# Side-chain replacements in a nanobody against a Roadblock/LAMTOR2 domain protein

The target was a Roadblock/LAMTOR2 domain-containing protein from Cyanobacteriota: MAINTQKLGNVLQNFVSITSNVQGAAMVTTDGLPLASCLPGSMDEERVSAMSAAMLSLGERIGRELGRGEMDRVYIHGQEGFSILTSCGADAVFLVLADKEAKQGVLMLEIKRALTELMLILS

The starting binder was a nanobody (VHH): EVQLVESGGGLVQPGRSLTLSCAASGSSVSSNTMGWYRQAPGKQRELVAAINRFVSGYADSVKGRFTISRDNAKNSIYLQMNSLRPEDTALYYCARIDLIKSGATYWGQGTQVTVSS

The predicted pose of the binder on its target:
């Protein structure tokens, strides 16, 4: 209960609302617990969070075992859109769901802006 | 064991600059969120700047004047403080920030910055 979850939720809601082609976002611990989310109502927050943590764990293992270094982010490019996981230091991951029309360069800039806000709130 | 050691504080005149350094051991600055905090007499400790692998951010009171940076080879972070004002007088702490616990979990001993005529 030391986390200001109201402020985190507000940042995520604003990010999803103002960022073109973004359909949802979540901030998830490495253990798979949601810190905050703004997800489409059809999505199960706990399941999404658990899947995000599992992907982070696998990505970190691939980086270590294959000499690629620490994981920065994972893109899952599907026929209906993108799932983008960006590492937030050692303890969290930031998930963004984008539709198939998202421009990767613009999306990455907006993700960095959101990460700055989230980092400052959690600091 | 995580250790953070600050240096570079001192007495300076208003308008001048200082660079603070923080050497870390037992933890990588490249893979963690790191920050500088300050505490003036009689006030609460406040975040000044934070940095992780992708972004850096600043308290409004120092934006445009202070710059946080990182040197991964030296496992160190820095705070460049320009256009110093008397209100910047404080004990400055280097910290490793734990996003889950919402704040710093490891602290240095602090380095004093005094801005005075």
């Amino acid at each position: 209960m030391a986390i200001n979850t109201q402020k985190l939720g507000n940042v995520l809601q604003n990010f999803v609302s103002i960022t073109s082609n973004v359909q949802g976002a979540a901030m998830v611990t490495t253990d798979g617990l949601p810190l905050a989310s703004c997800l489409p109502g059809s999505m199960d927050e706990e399941r999404v969070s658990a899947m995000s943590a599992a992907m982070l764990s696998l990505g970190e293992r691939i980086g270590r075992e294959l000499g690629r270094g620490e994981m920065d982010r994972v893109y899952i490019h599907g026929q209906e859109g993108f799932s983008i996981l960006t590492s937030c230091g050692a303890d969290a991951v930031f998930l963004v769901l984008a539709d198939k029309e998202a421009k990767q360069g613009v999306l990455m800039l907006e993700i960095k802006r959101a990460l700055t806000e989230l980092m400052l709130i959690l600091s | 064991e995580v250790q953070l050691v600050e240096s570079g504080g001192g007495l300076v005149q208003p308008g001048r600059s200082l660079t603070l350094s923080c050497a870390a051991s037992g933890s990588s600055v490249s893979s963690n969120t790191m920050g500088w905090y300050r505490q003036a007499p009689g006030k609460q400790r406040e975040l000044v700047a934070a940095i992780n692998r992708f972004v850096s951010g600043y308290a409004d009171s120092v934006k445009g004047r202070f710059t946080i940076s990182r040197d991964n080879a030296k496992n160190s972070i820095y705070l460049q403080m320009n256009s110093l004002r008397p209100e910047d007088t404080a004990l400055y702490y280097c910290a490793r920030i734990d996003l889950i616990k919402s704040g710093a979990t490891y602290w240095g001993q602090g380095t004093q910055v005094t801005v005075s005529s």

The site included a target helix bearing Lys112, Leu115, Thr116, Met119 and Leu122, with a neighbouring strand and acidic loops. The nanobody's CDR2 lay against the helix and strand, its Arg53 forming salt bridges with target Glu70 and Asp72, while CDR3 reached target Thr29, Asp91 and the C-terminus.

All structures and binding changes described here were computed by a model, and none was observed in an experiment. Numbering is sequential along each chain and follows no antibody scheme. Each mutant was built from, and compared with, the best nanobody so far, called the incumbent.

Mutant 1. A50Y replaced a CDR2 alanine that rested against target Met119. The mutant ranked far lower than the starting design, and the model could not place it reliably on the target. A methyl group probably fitted beside the helix where a phenol ring had no room.

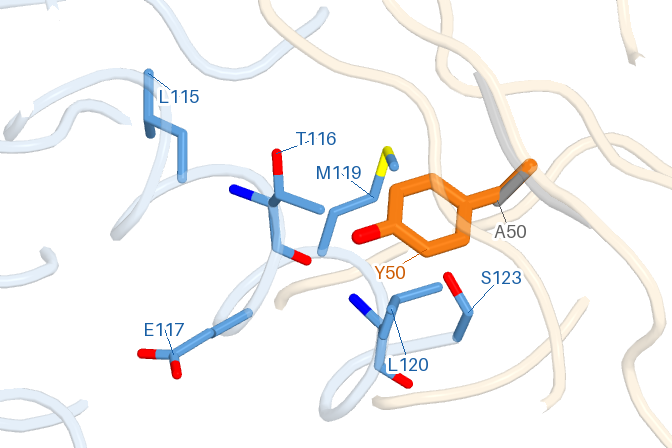
A50Y laid onto the incumbent's pose near target Met119 and Leu120, with the old side chain gray, the new one orange and target residues blue. These views use one predicted model apiece and draw its polar contacts as dashes; the text follows the consensus of the predictions, so the two can differ.

Mutant 2. F54W enlarged a CDR2 ring that touched target Asp72, Thr86 and Ser87. Predicted binding was essentially unchanged, and the starting design stayed. Tryptophan hydrogen-bonded to the backbone of target Asp72 and also reached Arg73, Met108, Lys112 and Leu115. The cost of accommodating its bulk may have offset the wider contact.

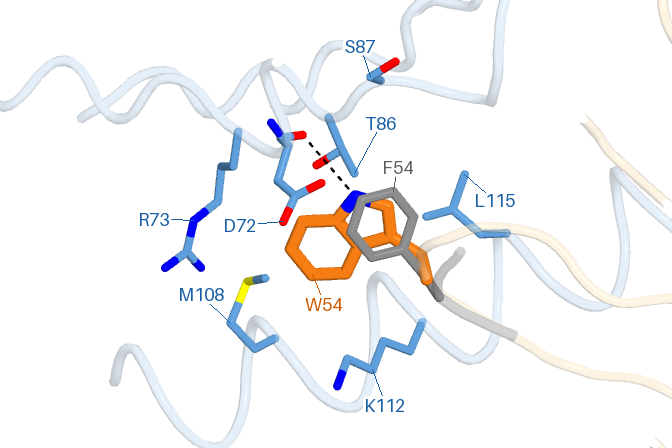
F54W among target Asp72, Arg73, Thr86, Met108 and Lys112.

Mutant 3. V55N put an amide in place of the CDR2 valine that nestled among target Lys112, Leu115, Thr116 and Met119. This was predicted to be highly damaging, and no dependable pose emerged. Burying an amide on this largely nonpolar patch would probably strip away its water without supplying enough hydrogen bonds in return.

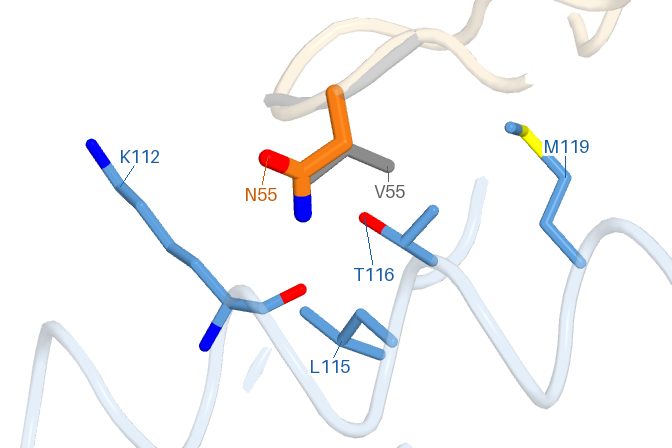
V55N overlaid on the incumbent's pose, with target Lys112, Leu115, Thr116 and Met119.

Mutant 4. S31N and G57Y came together. Binder Ser31 shared a backbone hydrogen bond with target Ala90, and Gly57 grazed target Thr116, Met119 and Leu120. Predicted binding was far weaker, and the complex's geometry was uncertain. Tyrosine may have crowded the helix, although neither replacement was tested alone.

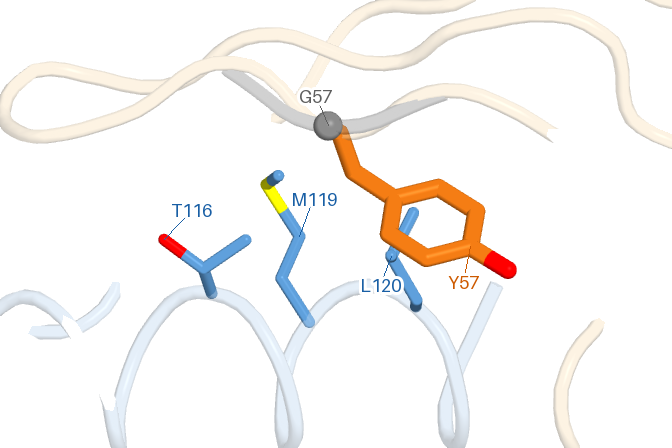
G57Y laid onto the incumbent's pose beside target Thr116, Met119 and Leu120.

Mutant 5. S102G removed a CDR3 side chain that leaned on target Ile3. The replacement was predicted to be tolerated, but offered no clear gain and was not kept. Glycine only brushed target Met1 and Leu122. Binder Leu47 gained contact with target Leu120, while binder Ile100 lost its backbone hydrogen bond to target Asp91. The serine apparently contributed little.

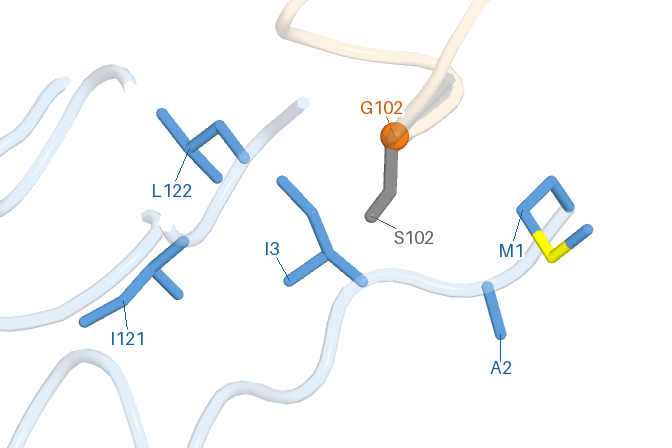
S102G near target Met1, Ile3 and Leu122.

Mutant 6. V55E introduced a charge where valine met target Lys112, Leu115, Thr116 and Met119. It was predicted to diminish binding sharply, and the model settled on no trustworthy arrangement. Any attraction to target Lys112 was presumably outweighed by the cost of pressing a carboxylate against leucine and methionine.

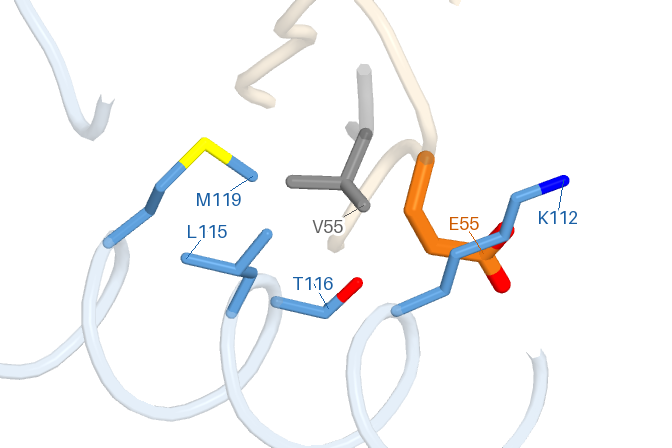
V55E with target Lys112, Leu115, Thr116 and Met119.

Mutant 7. I97L and I100Y altered two CDR3 isoleucines, the first touching target Ser123 and the second target Thr29 and Asp91. The pair ranked lower. Leu97 still met target Ser123. Tyr100 kept target Thr29 and hydrogen-bonded to target Asp31, but gave up the packing and backbone bond with Asp91. Binder Leu99 also left target Cys88, suggesting a less snug loop.

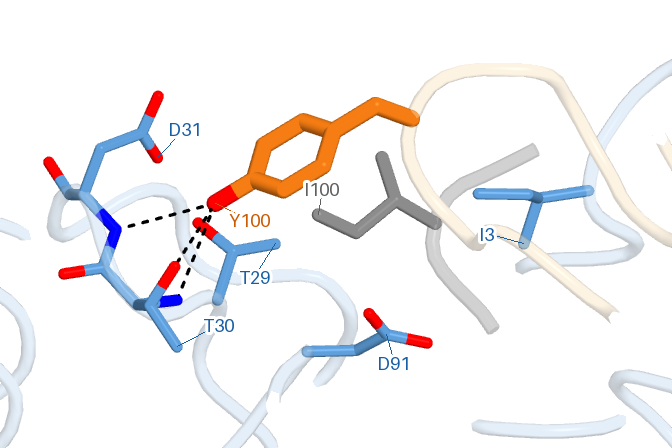
I100Y near target Thr29, Asp31 and Asp91.

Mutant 8. F54K placed lysine where phenylalanine contacted target Asp72, Thr86 and Ser87. It ranked about level with the incumbent, which was retained. Lysine touched target Thr86 and formed both a salt bridge and a backbone hydrogen bond with target Asp72, while binder Ile100 lost its bond to target Asp91. Salt bridges often barely repay the cost of displacing water, which may have applied here.

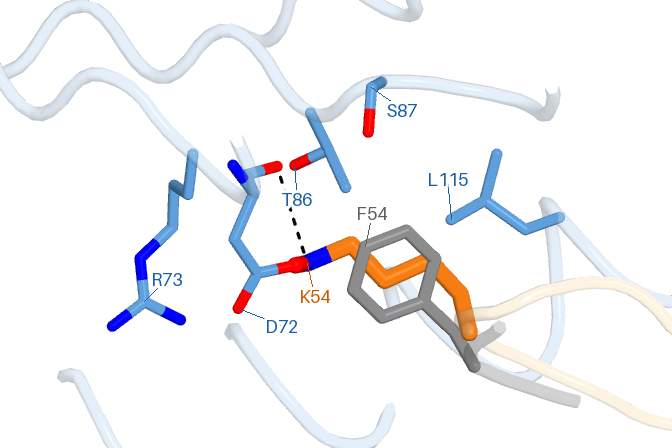
F54K beside target Asp72, Thr86 and Ser87.

Mutant 9. T33M lengthened a CDR1 side chain that sat against target Met119. Predicted binding was greatly reduced, with no reliable pose to inspect. Binder Ala50, Asn52 and Val55 already surrounded the same target methionine, so a longer chain probably lacked space.

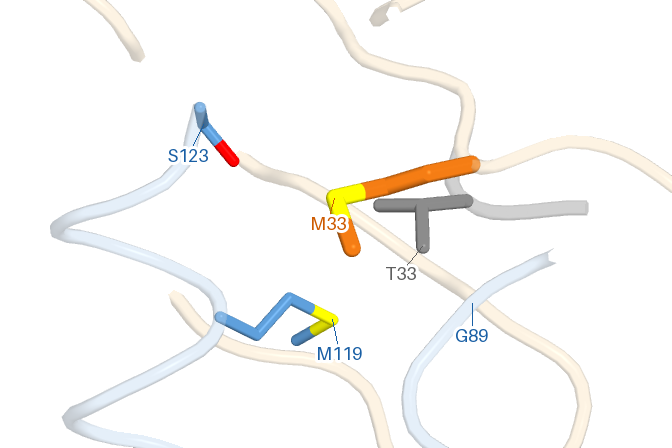
T33M with target Gly89, Met119 and Ser123.

Mutant 10. F54V exchanged the ring lying on target Asp72, Thr86 and Ser87 for a small branched group. Predicted binding was stronger, and this mutant became the incumbent. Valine contacted target Thr86 and Lys112. Binder Arg53 gained a salt bridge to target Glu60 and packing against Glu70, which also accepted a hydrogen bond from binder Ser30. Binder Asn52 left target Met119, and binder Ile100 lost its bond to target Asp91. The compact valine may have let its neighbours settle more favorably.

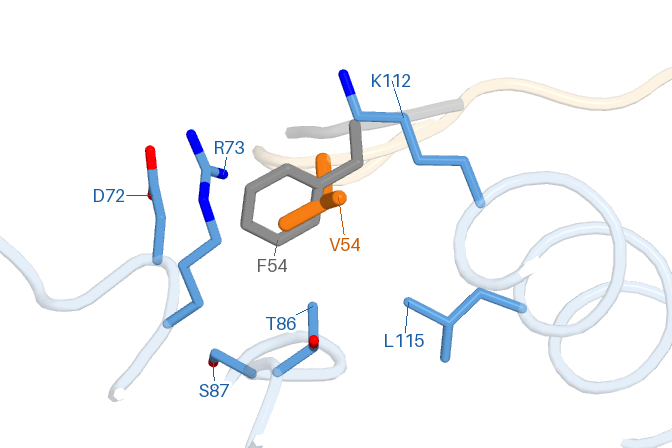
F54V among target Asp72, Thr86, Ser87 and Lys112.

Mutant 11. I97L and I100L shifted the branch points of the isoleucine on target Ser123 and the one on target Thr29 and Asp91. Together they were predicted to be damaging. The leucines kept target Ser123 and Thr29 but not Asp91, and binder Leu99 again lost target Cys88. Shape seemed to matter as well as hydrophobicity, though I97L, shared with mutant 7, was never isolated.

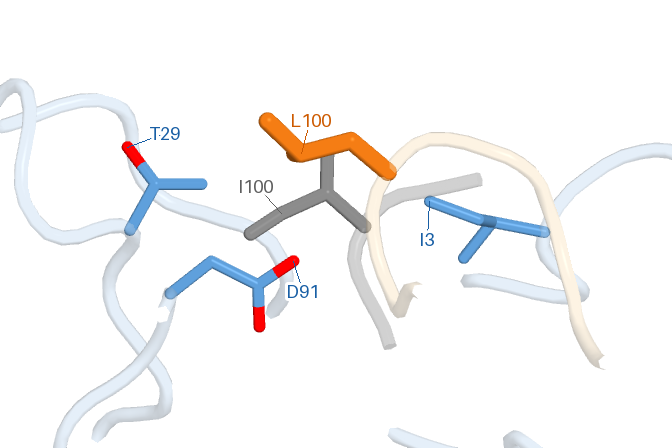
I100L near target Ile3, Thr29 and Asp91.

Mutant 12. Y58N and S102N replaced a tyrosine that skimmed target Leu120 and a serine now hydrogen-bonded to the backbone of target Leu122. Predicted binding was about the same, so neither was carried forward. Asn58 remained peripheral, Asn102 lay against target Leu122, and binder Asn52 regained target Met119. Neither original side chain appeared essential.

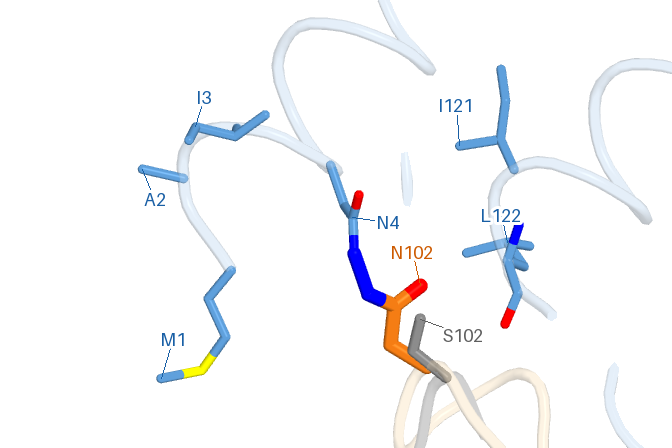
S102N beside target Met1, Ile3 and Leu122.

Mutant 13. S31I and G103M changed a serine that hydrogen-bonded to target Glu70 and Ala90, and a glycine in faint contact with target Leu122. The mutant ranked lower. Ile31 kept the backbone bond to target Ala90 and touched Glu70, but binder positions 30 and 31 both lost their hydrogen bonds to that glutamate. Met103 hardly engaged the target. The lost bonds may have outweighed new packing by binder Asn52, Ile100 and Ser102, though either replacement could have been responsible.

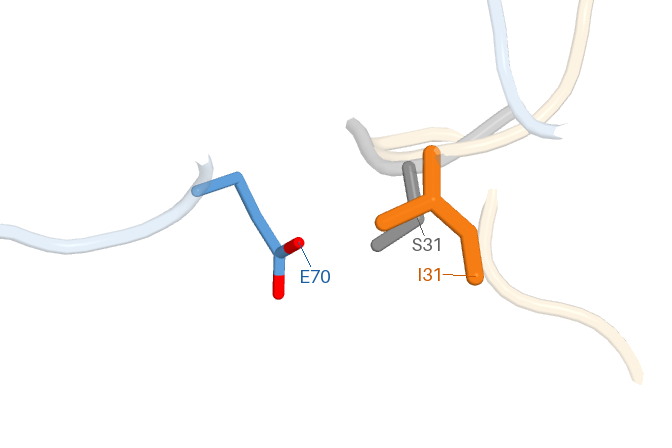
S31I next to target Glu70.

Mutant 14. S56D and Y58E added two acids to CDR2, where serine lightly touched target Thr116 and Met119 and tyrosine grazed target Leu120. The pair was predicted to boost binding greatly, giving a new incumbent. Both acids stayed at the margin. Binder Asn52 gained target Gly89 and binder Val54 gained target Asp72, while binder Ser30 and Arg53 lost some polar contacts. These shifts did not explain so large a gain. Longer-range attraction to basic residues on the target helix was one possibility, but neither acid could be credited alone.

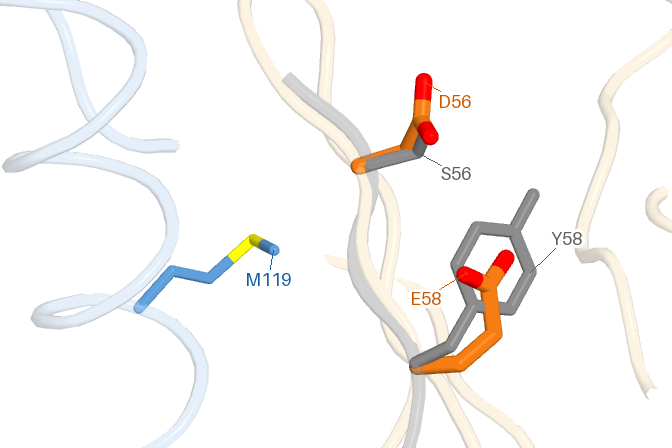
S56D and Y58E with target Met119.

Mutant 15. N52V and I97Y replaced an asparagine lying against target Gly89 and an isoleucine against target Ser123. Predicted binding was much weaker, and the nanobody could not be positioned with confidence. Losing the amide may have disturbed CDR2, or the ring may have crowded the target's C-terminus.

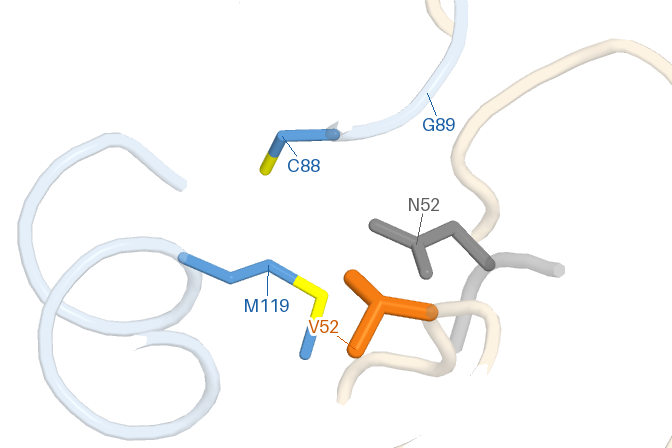
N52V overlaid on the incumbent's pose near target Cys88, Gly89 and Met119.

Mutant 16. V54L added one carbon to the side chain touching target Asp72, Thr86 and Lys112. It ranked lower than the incumbent. Of those partners leucine kept only Asp72, and binder Ile100 lost target Leu35, although binder Asn52 regained target Met119. Valine's advantage therefore probably came from its short, beta-branched shape more than from hydrophobicity alone.

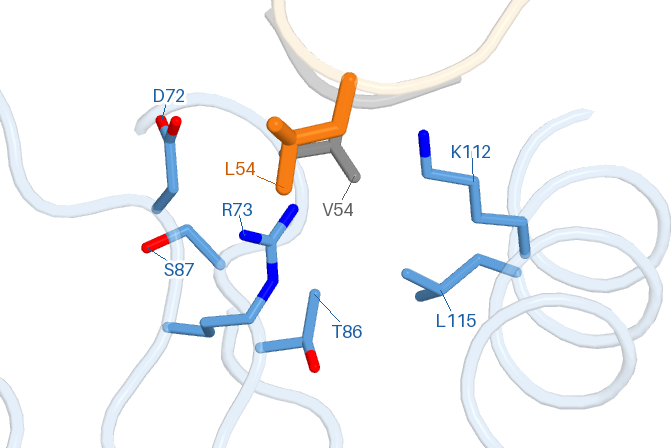
V54L among target Asp72, Thr86 and Lys112.

Mutant 17. G57N gave a side chain to the glycine that just reached target Thr116, Met119 and Leu120. The replacement was predicted to be severely damaging, leaving no credible pose. As with mutant 4, the result suggested that the helix left little room here, or that the loop needed backbone angles most accessible to glycine.

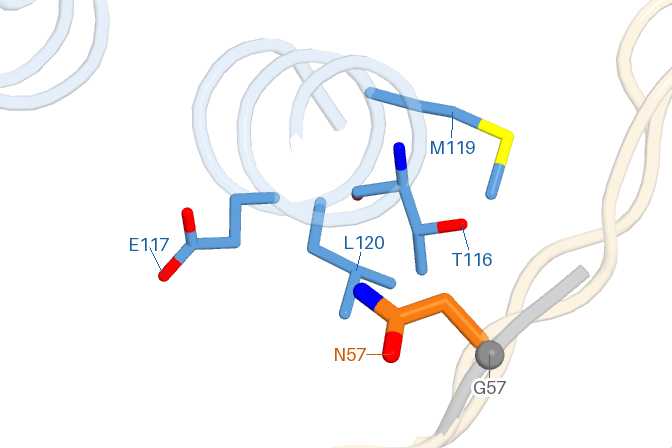
G57N laid onto the incumbent's pose beside target Thr116, Met119 and Leu120.

Mutant 18. V55T swapped a methyl for a hydroxyl in the valine seated on target Lys112, Leu115, Thr116 and Met119. Predicted binding was reduced, and the incumbent stayed. Threonine kept all those partners and added a hydrogen bond to target Thr116. Its valine-like shape probably made it less harmful than asparagine or glutamate, but the new bond apparently did not repay burial of a polar group.

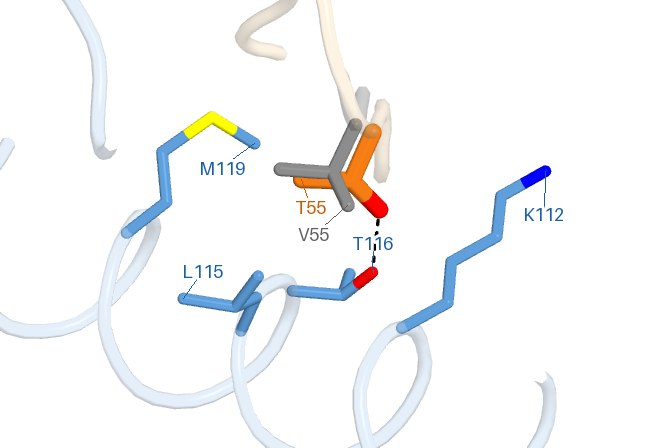
V55T against target Lys112, Leu115, Thr116 and Met119.

The best design overall was mutant 14, which carried F54V, S56D and Y58E and ranked far higher than the start: EVQLVESGGGLVQPGRSLTLSCAASGSSVSSNTMGWYRQAPGKQRELVAAINRVVDGEADSVKGRFTISRDNAKNSIYLQMNSLRPEDTALYYCARIDLIKSGATYWGQGTQVTVSS

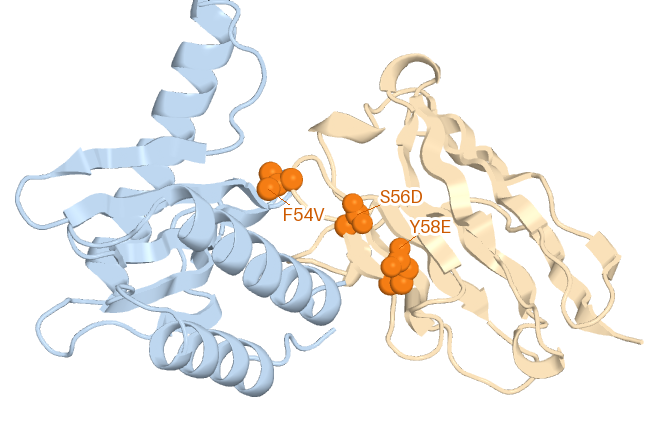
The final complex, with the target pale blue, the binder pale orange and side chains that differ from the start shown as orange spheres.

Against this target, the predictions favored a close fit of small side chains around its helix at Met119. That meant nonpolar Val55 on the binder, supported by Thr33, Ala50 and Gly57. Compact valine was the best residue tried at binder position 54, and the acidic pair Asp56 and Glu58 was strongly favored at the rim, for reasons the contacts left open.

The target's acidic loop was met by polar partners: binder Arg53 paired with target Glu70 and Asp72, and binder Ser31 hydrogen-bonded to the same glutamate. In CDR3, Ile97, Leu99 and Ile100 supplied aliphatic packing, although Leu99, like Arg53, was never varied. Binder position 102 appeared permissive. The predictions argued against added bulk at binder positions 33, 50 and 57, polarity at 55, and replacing both CDR3 isoleucines. An extra hydrogen bond or salt bridge was not, by itself, a reason to expect stronger binding.